# Substitutions in a nanobody against a ricin B lectin domain

How does a binder grip a surface made largely of loops, where exposed backbone and polar side chains lie among aromatic and aliphatic ones? Covering the nonpolar groups is favorable, but any polar group buried along with them loses its water and needs a new partner. That was the problem at this site on the ricin B lectin domain-containing protein from Tulosesus angulatus. The structures here, and every call on whether binding rose, fell or held, came from computation rather than measurement.

Target sequence: MGFNDPQVIKNIAFGNRVADLKADEINAPVIGWTFNGGANQQWTLEPEHGKEYKISTTADGNVVYVSSKDPAAGDNLTVGGESSVYTVQEYNGFYHLAPPNSISIDAEDGTILYWTLSNAANGTKITLKPANNTVNQLWALNAA

Starting nanobody (VHH): EVQLVESGGGLVQAGGSLRLSCVASGINIKNLALAWYRQPPGNERDWVATIFLPLYLLADSVKGRFTVSRDNAKNTLYLQMNSLEPEDTATYYCWDVEREIWGQGTLVTVSS

This is the structural model for those sequences.
């Protein structure tokens, strides 16, 4: 599975809400935002091993990486110079995105943390939450 | 060509129930992520529910009152609306999440 072009990461629950870098903050969060095609909604998936990828975008001409250092339930996703690898796990044509060492010590036994968008409001932070079988943890990866 | 057609709207008293249907043509509904949106008079479209079985999600404002389901044999998505309130008055739309195709809408009016 390869993603040669930058990807729009669309939340399946809320329609046109996509992963967006909020460019006006230090240690900028990854948020849900109405799709507009901007560069801050285009993400490069750099293959690592197996189904693992580093995920990056550009901010003011610099490459910044999504990072989940010591991931735990409830953590926000942020970008910076450090990177994490994320498992991009297919589910019936869509994807779950899970942080490295994705079984959190705070998760239920055997429960994986997923990128989750909790509501449709623009600016809602994408967070890590235990798998809960809801569509707001499911994402489409569409070439930009 | 893929089309979505909603039906089942109408006038209903507060506390009543309606079931909306969204019939798909030109594509098999069983592998689709489909959503319900609603547009109250003079307002923007608001998300109501998304279904991609066995996964689904409902807006907080309708949890406990609305349910979603799908009948693959009839190529139809349903929205069951119970305990309707005047604030549920809106045009309800079915939407294909991936293809970004809207239906034409069906009007629900809830009278007090």
């Amino acid at each position: 599975m390869g993603f040669n072009d930058p990807q729009v990461i669309k939340n399946i629950a809320f329609g046109n809400r996509v992963a967006d870098l909020k460019a006006d903050e230090i240690n900028a969060p990854v948020i849900g935002w109405t799709f507009n095609g901007g560069a801050n909604q285009q993400w490069t998936l750099e293959p690592e091993h197996g189904k693992e990828y580093k995920i990056s975008t550009t901010a003011d001409g610099n490459v910044v990486y999504v990072s989940s250092k010591d991931p735990a339930a409830g953590d926000n996703l942020t970008v910076g110079g450090e990177s994490s690898v994320y498992t991009v796990q297919e589910y019936n044509g869509f994807y779950h995105l899970a942080p490295p060492n994705s079984i959190s010590i705070d998760a239920e036994d055997g429960t994986i943390l997923y990128w989750t968008l909790s509501n449709a409001a623009n600016g809602t932070k994408i967070t890590l939450k235990p798998a809960n079988n809801t569509v707001n943890q499911l994402w489409a990866l569409n070439a930009a | 060509e893929v089309q979505l057609v909603e039906s089942g709207g109408g006038l209903v008293q507060a506390g009543g129930s309606l079931r909306l249907s969204c019939v798909a043509s030109g594509i098999n509904i069983k592998n689709l992520a489909l959503a319900w949106y609603r547009q109250p008079p003079g307002n923007e479209r608001d998300w109501v529910a998304t279904i991609f079985l066995p996964l689904y999600l409902l807006a907080d404002s309708v949890k406990g009152r609305f349910t979603v389901s799908r009948d693959n044999a009839k190529n139809t998505l349903y929205l069951q609306m119970n305990s309707l309130e005047p604030e549920d008055t809106a045009t309800y739309y079915c939407w294909d999440v991936e293809r970004e195709i809207w239906g034409q809408g069906t009007l629900v009016t809830v009278s007090s």

Numbering runs sequentially along each chain and follows no antibody scheme. In the starting model, the binder's framework residues Tyr37 and Trp47 hydrogen-bonded to the backbone of target Phe14 and Ala13, respectively. CDR2 lay against the target around Tyr91 and Val135, while CDR3 reached target Lys10, with which binder Glu100 formed a salt bridge.

Every substitution was made in the binder and compared with the template, meaning the best design up to that point.

## 1. Tyr56Pro

The Tyr56Pro variant's predicted binding fell far short of the template's. Tyr56, in CDR2, had only grazed target Asn133, Thr134 and Val135, and proline kept no stable contact. The whole pose shifted: binder Ala33 lost target Phe94, and binder Leu55 lost target Thr134 and Val135. Proline restricts the backbone and has no amide hydrogen, so it probably distorted a stretch that positioned other contacts.

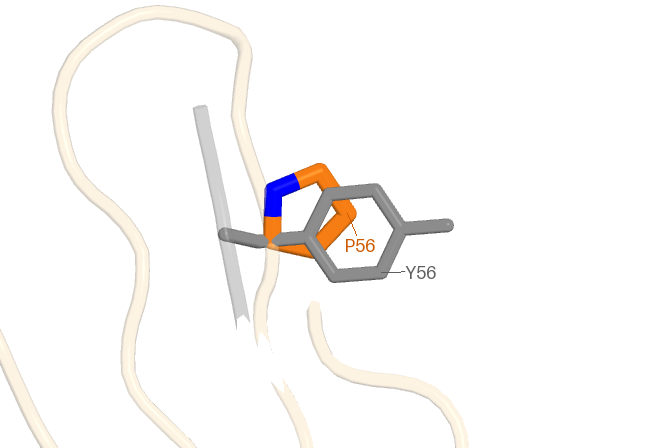
Tyr56Pro, with the old binder laid onto the new pose, the old side chain gray and the new one orange; target residues, blue in the close-ups, are too distant to be drawn here. These views use one predicted model apiece and draw its polar contacts as dashes; only those that persist from model to model count as bonds in the text.

## 2. Thr50Asn

Predicted affinity after Thr50Asn was sharply reduced. Thr50, in CDR2, had hydrogen-bonded to the backbone of target Ala13 while resting against Ala13 and Val135. With asparagine, the binder could not be placed reliably. An amide can also hydrogen-bond, but its different reach and lack of a methyl group may have suited this partly nonpolar spot poorly.

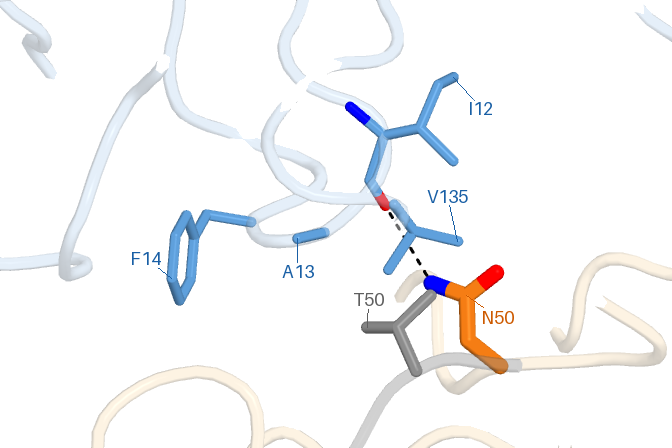
Thr50Asn beside target Ile12, Ala13, Phe14 and Val135.

## 3. Phe52Met and Leu55Phe

In terms of modelled binding, Phe52Met with Leu55Phe was a long step backward. Within CDR2, Phe52 had lain against target Tyr91, Asn92, Phe94 and Leu138, and methionine retained only Tyr91 and Phe94. Phenylalanine at 55 kept leucine's contacts with target Tyr91, Asn133, Thr134 and Val135, and added Leu138. Losing the ring at 52 was a plausible cost, but this variant could not separate the two substitutions.

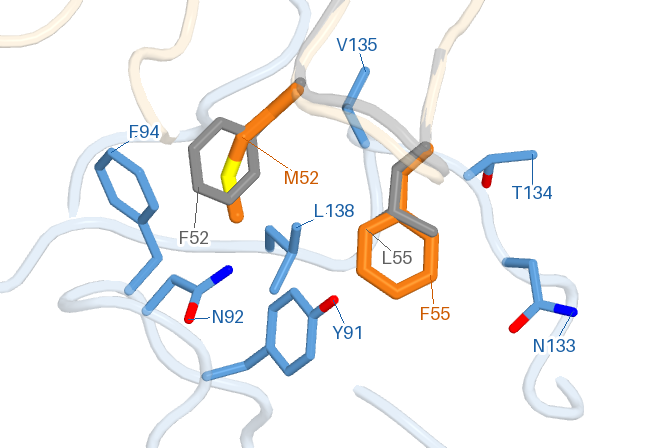
Phe52Met and Leu55Phe among target Tyr91, Asn92, Phe94, Asn133, Thr134, Val135 and Leu138.

## 4. Thr50Ala

Thr50Ala was predicted to destabilize the complex severely. No dependable binding mode emerged. Alanine lacks both the hydroxyl for bonding to the backbone of target Ala13 and some of the bulk that had met Val135. Together with asparagine, this suggested that neither polarity nor small size was enough at position 50.

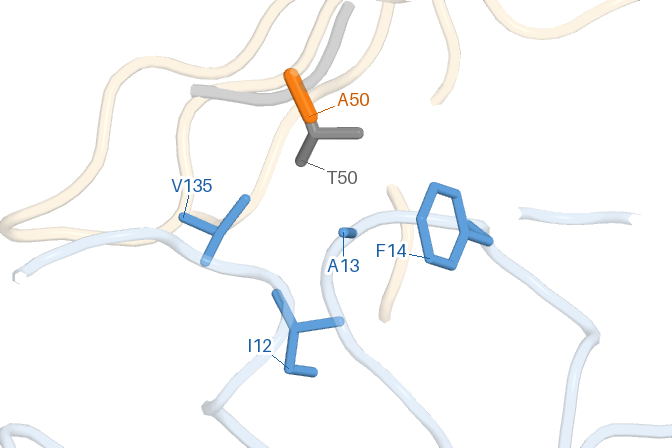
Thr50Ala laid onto the earlier design's pose, near target Ile12, Ala13, Phe14 and Val135.

## 5. Val97Tyr

The Val97Tyr variant greatly underperformed the template in computed binding. Val97, in CDR3, had sat against target Ile12 and used its own backbone to hydrogen-bond with target Lys10. The tyrosine variant's placement was too uncertain to assign contacts. A backbone bond holds a residue close to its partner, so there may have been no room for a much larger side chain.

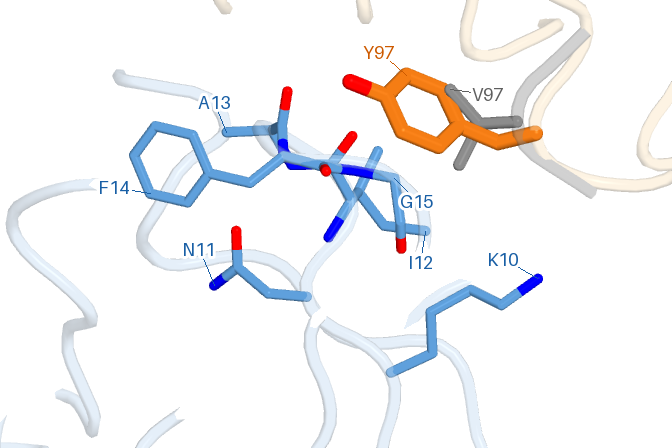
Val97Tyr laid onto the earlier design's pose, alongside target Lys10 through Gly15.

## 6. Tyr56Ile

Expected affinity after Tyr56Ile was reduced. Tyrosine's faint contacts with target Asn133, Thr134 and Val135 dwindled to a light touch on Val135. So small a change at the interface did not explain the result well. As with proline, the cause may have lain in how the residue supported CDR2.

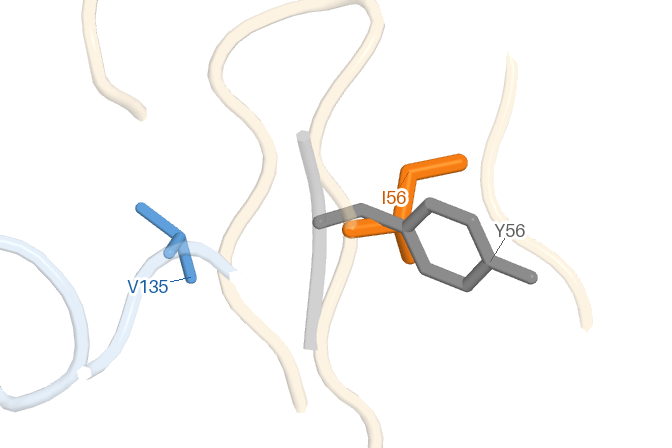
Tyr56Ile near target Val135.

## 7. Thr50Trp and Phe52Trp

For predicted binding, Thr50Trp with Phe52Trp was a major setback. The model gave no trustworthy arrangement to replace Thr50's bond to target Ala13 or Phe52's fit against target Tyr91, Asn92, Phe94 and Leu138. Two indoles so close together may have overfilled the interface. However, smaller replacements at 50 had also done badly, so this said little about tryptophan at 52.

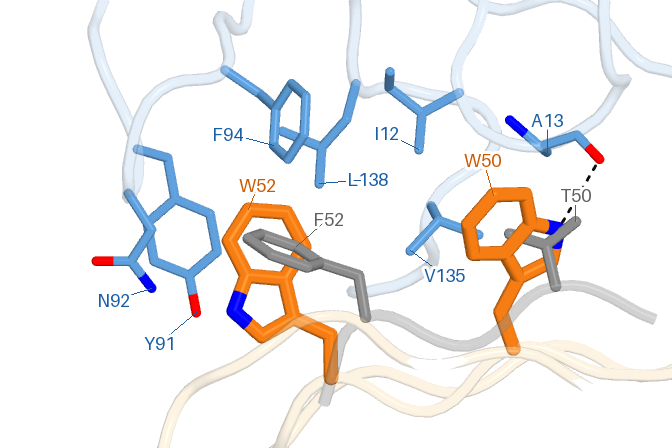
Thr50Trp and Phe52Trp with target Ile12, Ala13, Tyr91, Asn92, Phe94, Val135 and Leu138.

## 8. Tyr56Phe and Glu98Ser

Tyr56Phe with Glu98Ser destabilized the modelled complex. Phenylalanine skimmed target Asn133, Thr134 and Val135 just as tyrosine had. In CDR3, Glu98 had leaned on target Phe94, which the shorter serine hardly reached. Binder Thr50 gained contact with target Ile12, yet the variant still lost ground. Reduced coverage of Phe94 was one possible cause, and the missing tyrosine hydroxyl was another.

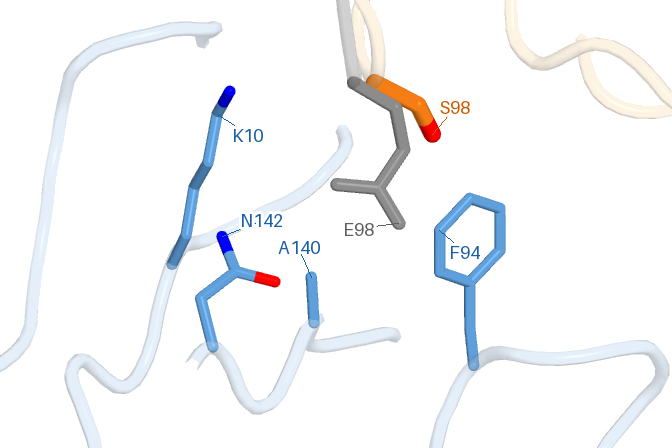
Glu98Ser near target Lys10, Phe94, Ala140 and Asn142.

## 9. Ala33Pro and Trp95Phe

The variant with Ala33Pro and Trp95Phe outperformed the template in predicted binding. In CDR1, proline kept alanine's contact with target Phe94 and added Ile12. In CDR3, phenylalanine only brushed target Gly15, where tryptophan had made firmer contact. Binder Leu53 also came to rest against target Asn92.

Proline's nonpolar ring may have filled space between two hydrophobic target side chains, but neither substitution was tried alone, so the credit belonged to the pair. Both were carried forward in the new template.

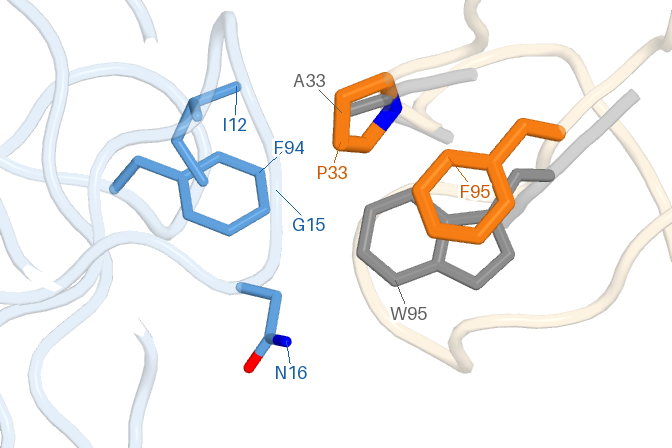
Ala33Pro and Trp95Phe with target Ile12, Gly15, Asn16 and Phe94.

## 10. Leu55Val

Computed affinity after Leu55Val dropped steeply. In this template, Leu55 touched target Tyr91, Asn133, Thr134 and Leu138. Valine kept Asn133 and Thr134 and picked up Val135, but lost Tyr91 and Leu138. Binder Leu53 also left target Asn92, although binder Phe95 settled against target Gly15. Valine was probably too short to span the gap between the Asn133 loop and Tyr91.

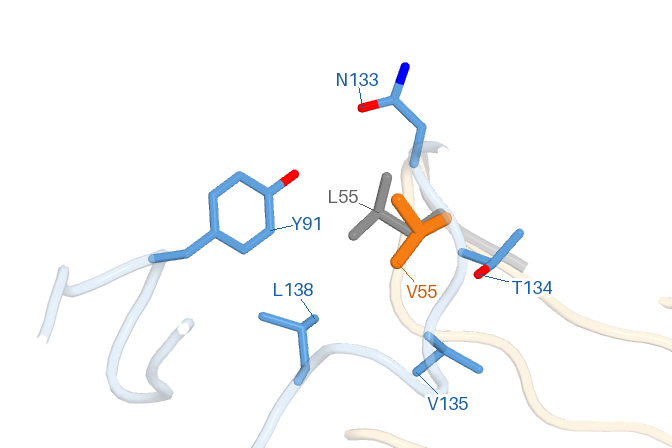
Leu55Val among target Tyr91, Asn133, Thr134, Val135 and Leu138.

## 11. Phe52Met

Phe52Met on its own was a large step backward in predicted binding. Phenylalanine had engaged target Tyr91, Asn92, Phe94 and Leu138, whereas the methionine variant had no reliable docked position. Methionine is hydrophobic too, so the flat, rigid ring seemed to be what suited this aromatic patch. This substitution could have accounted for much of the loss in variant 3, although the template had since changed.

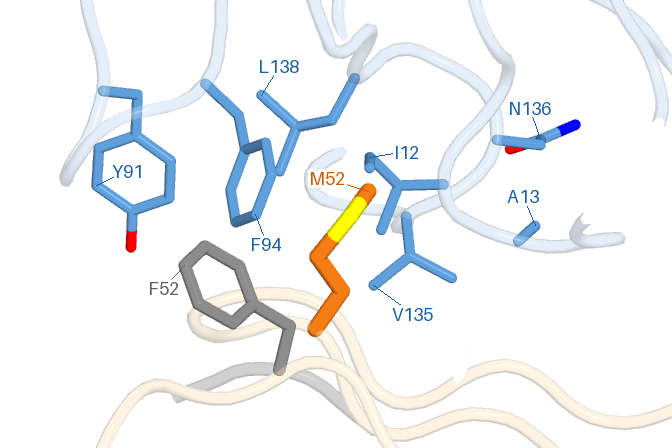
Phe52Met laid onto the earlier design's pose, with target residues including Tyr91, Phe94 and Leu138.

## 12. Leu55Phe

Leu55Phe alone was computed to weaken the complex. The ring kept leucine's contacts with target Tyr91, Asn133, Thr134 and Leu138, and added Val135. However, binder Phe52 and Leu53 both lost target Asn92. The extra bulk may have improved local coverage by displacing its neighbors. With valine apparently too short, leucine looked like the best fit of the three.

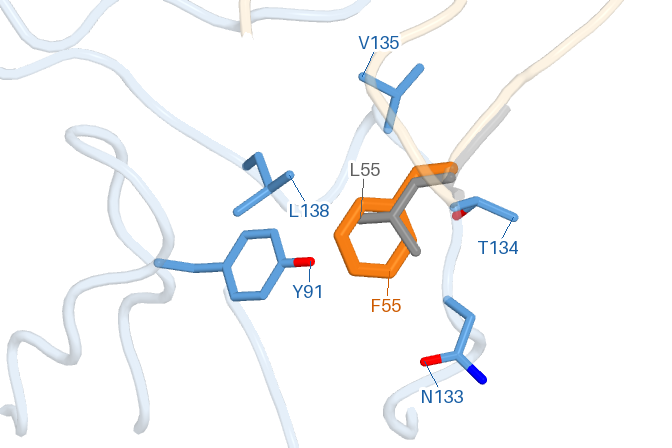
Leu55Phe among target Tyr91, Asn133, Thr134, Val135 and Leu138.

## 13. Leu57Val

The Leu57Val variant was predicted to bind less well than the template. Leu57, in CDR2, had linked two target loops by touching Phe14 on one and Thr134 and Asn136 on the other. Valine met only target Val135. Elsewhere, binder Phe52 lost target Tyr91 and binder Leu53 lost target Asn92. The shorter side chain likely gave up that bridge and let CDR2 sit differently.

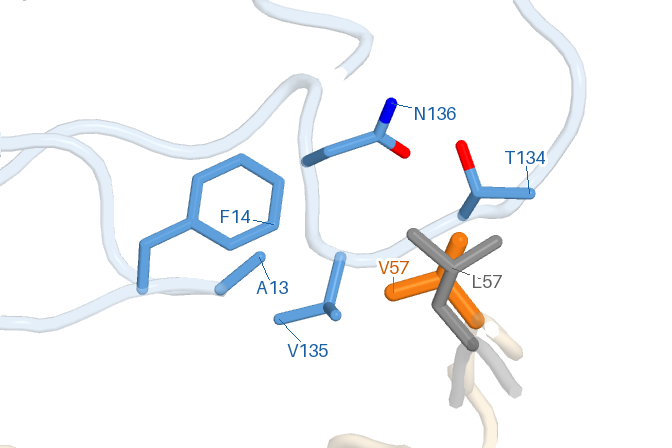
Leu57Val beside target Ala13, Phe14, Thr134, Val135 and Asn136.

## 14. Pro54Glu

Predicted affinity after Pro54Glu improved. Pro54, in CDR2, had made only glancing contact with target Tyr91, and glutamate formed a hydrogen bond to it. A carboxylate is a good acceptor for a tyrosine hydroxyl, which offered a reasonable explanation, though removing proline may also have relaxed the loop. Glu54 joined Pro33 and Phe95 in the template.

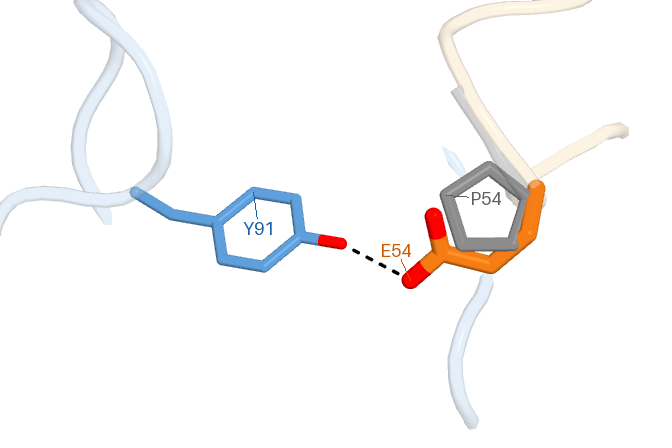
Pro54Glu next to target Tyr91.

## 15. Thr50Phe

In modelled binding, Thr50Phe was far inferior to the template. The binder could not be positioned with any certainty. Phenylalanine could not replace threonine's hydrogen bond to the backbone of target Ala13, and its ring probably crowded Ala13 and Val135. Smaller, more polar and larger residues had now all fared badly here, pointing to a need for threonine's particular shape and hydroxyl.

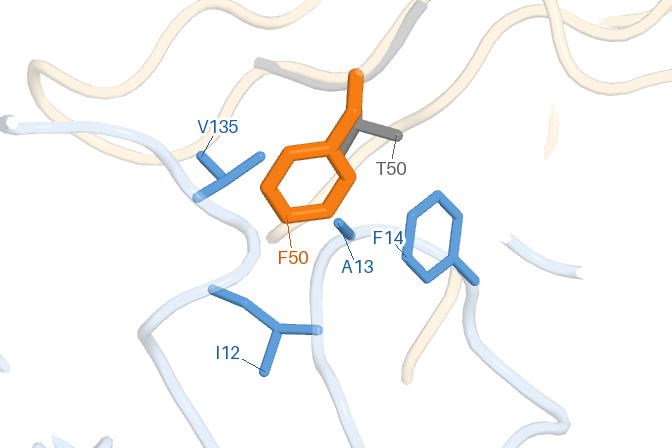
Thr50Phe laid onto the earlier design's pose, near target Ile12, Ala13, Phe14 and Val135.

## 16. Glu98Met

Glu98Met was predicted to stabilize the complex. Glutamate had rested against target Phe94, and methionine kept that contact while extending to target Lys10 and Ala140. Despite the nearby lysine, Glu98 had formed no salt bridge. A long, uncharged side chain could presumably cover the ring, the alanine and lysine's hydrocarbon stem without the cost of desolvating a carboxylate. That reading also fitted serine's poor reach in variant 8. Met98 was added to the template.

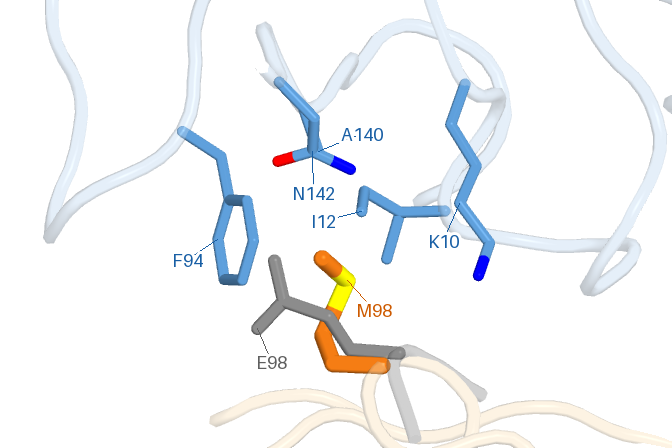
Glu98Met with target Lys10, Ile12, Phe94, Ala140 and Asn142.

## 17. Thr50Phe and Leu53Tyr

The variant with Thr50Phe and Leu53Tyr trailed the template badly in predicted binding. Thr50 had bonded to target Ala13, and Leu53, also in CDR2, had lain against target Tyr91 and Asn92. No credible pose was found once both were replaced. Thr50Phe had already caused a large loss by itself, so tyrosine at 53 could not be judged.

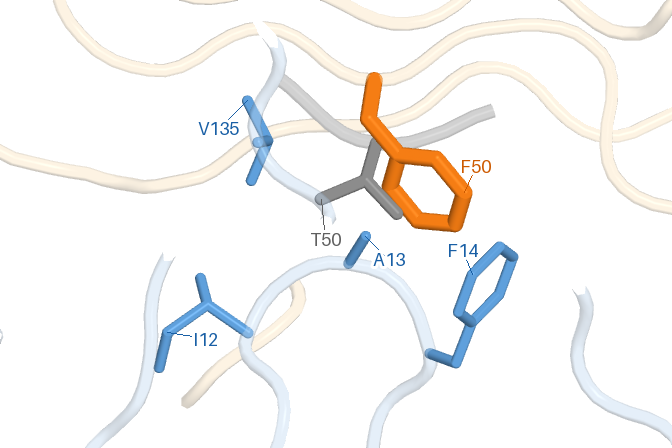
Thr50Phe near target Ile12, Ala13, Phe14 and Val135.

## The final design

The best design overall was variant 16, carrying Ala33Pro, Pro54Glu, Trp95Phe and Glu98Met. Its predicted binding was far better than the starting nanobody's, and its interface was modelled with confidence.

Final sequence: EVQLVESGGGLVQAGGSLRLSCVASGINIKNLPLAWYRQPPGNERDWVATIFLELYLLADSVKGRFTVSRDNAKNTLYLQMNSLEPEDTATYYCFDVMREIWGQGTLVTVSS

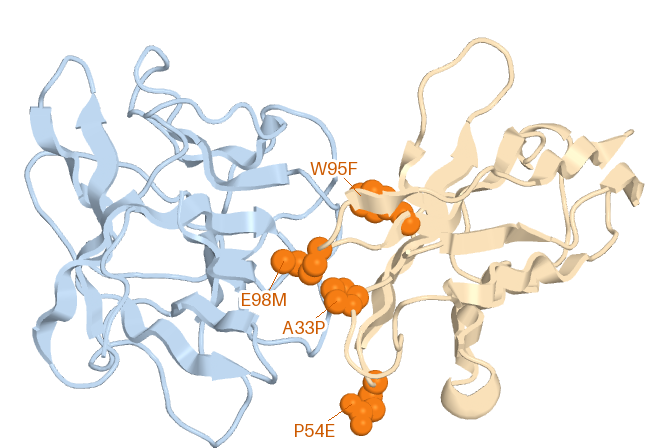
The final complex, with the target pale blue, the binder pale orange and the side chains that differ from the start shown as orange spheres.

## What this target wants from a binder

The predictions favored a binder that satisfied the exposed backbone of target Ala13 and Phe14. Binder Tyr37, Trp47 and Thr50 did this, and every variant that replaced Thr50 did much worse. In CDR3, compact Val97 met target Ile12 and Lys10, with Glu100 supplying the salt bridge. Tyr37, Trp47 and Glu100 were never varied, so their importance was inferred from contacts alone.

Around target Tyr91, Phe94 and the Asn133 loop, the models preferred closely fitted nonpolar side chains: phenylalanine at binder position 52 and leucine at 55 and 57, with Leu53 lying alongside. Gains came from long, uncharged methionine at 98, from Pro33 together with Phe95, and from glutamate at 54. Glu54's hydrogen bond to target Tyr91 was not evident in the final model, so the reason for that gain remained tentative.

The predictions argued against replacing Thr50, trading the ring at 52 for methionine, shortening either Leu55 or Leu57, and putting a bulky aromatic at 55 or 97. They also favored keeping Tyr56, where light contact with the target did not mean freedom to substitute.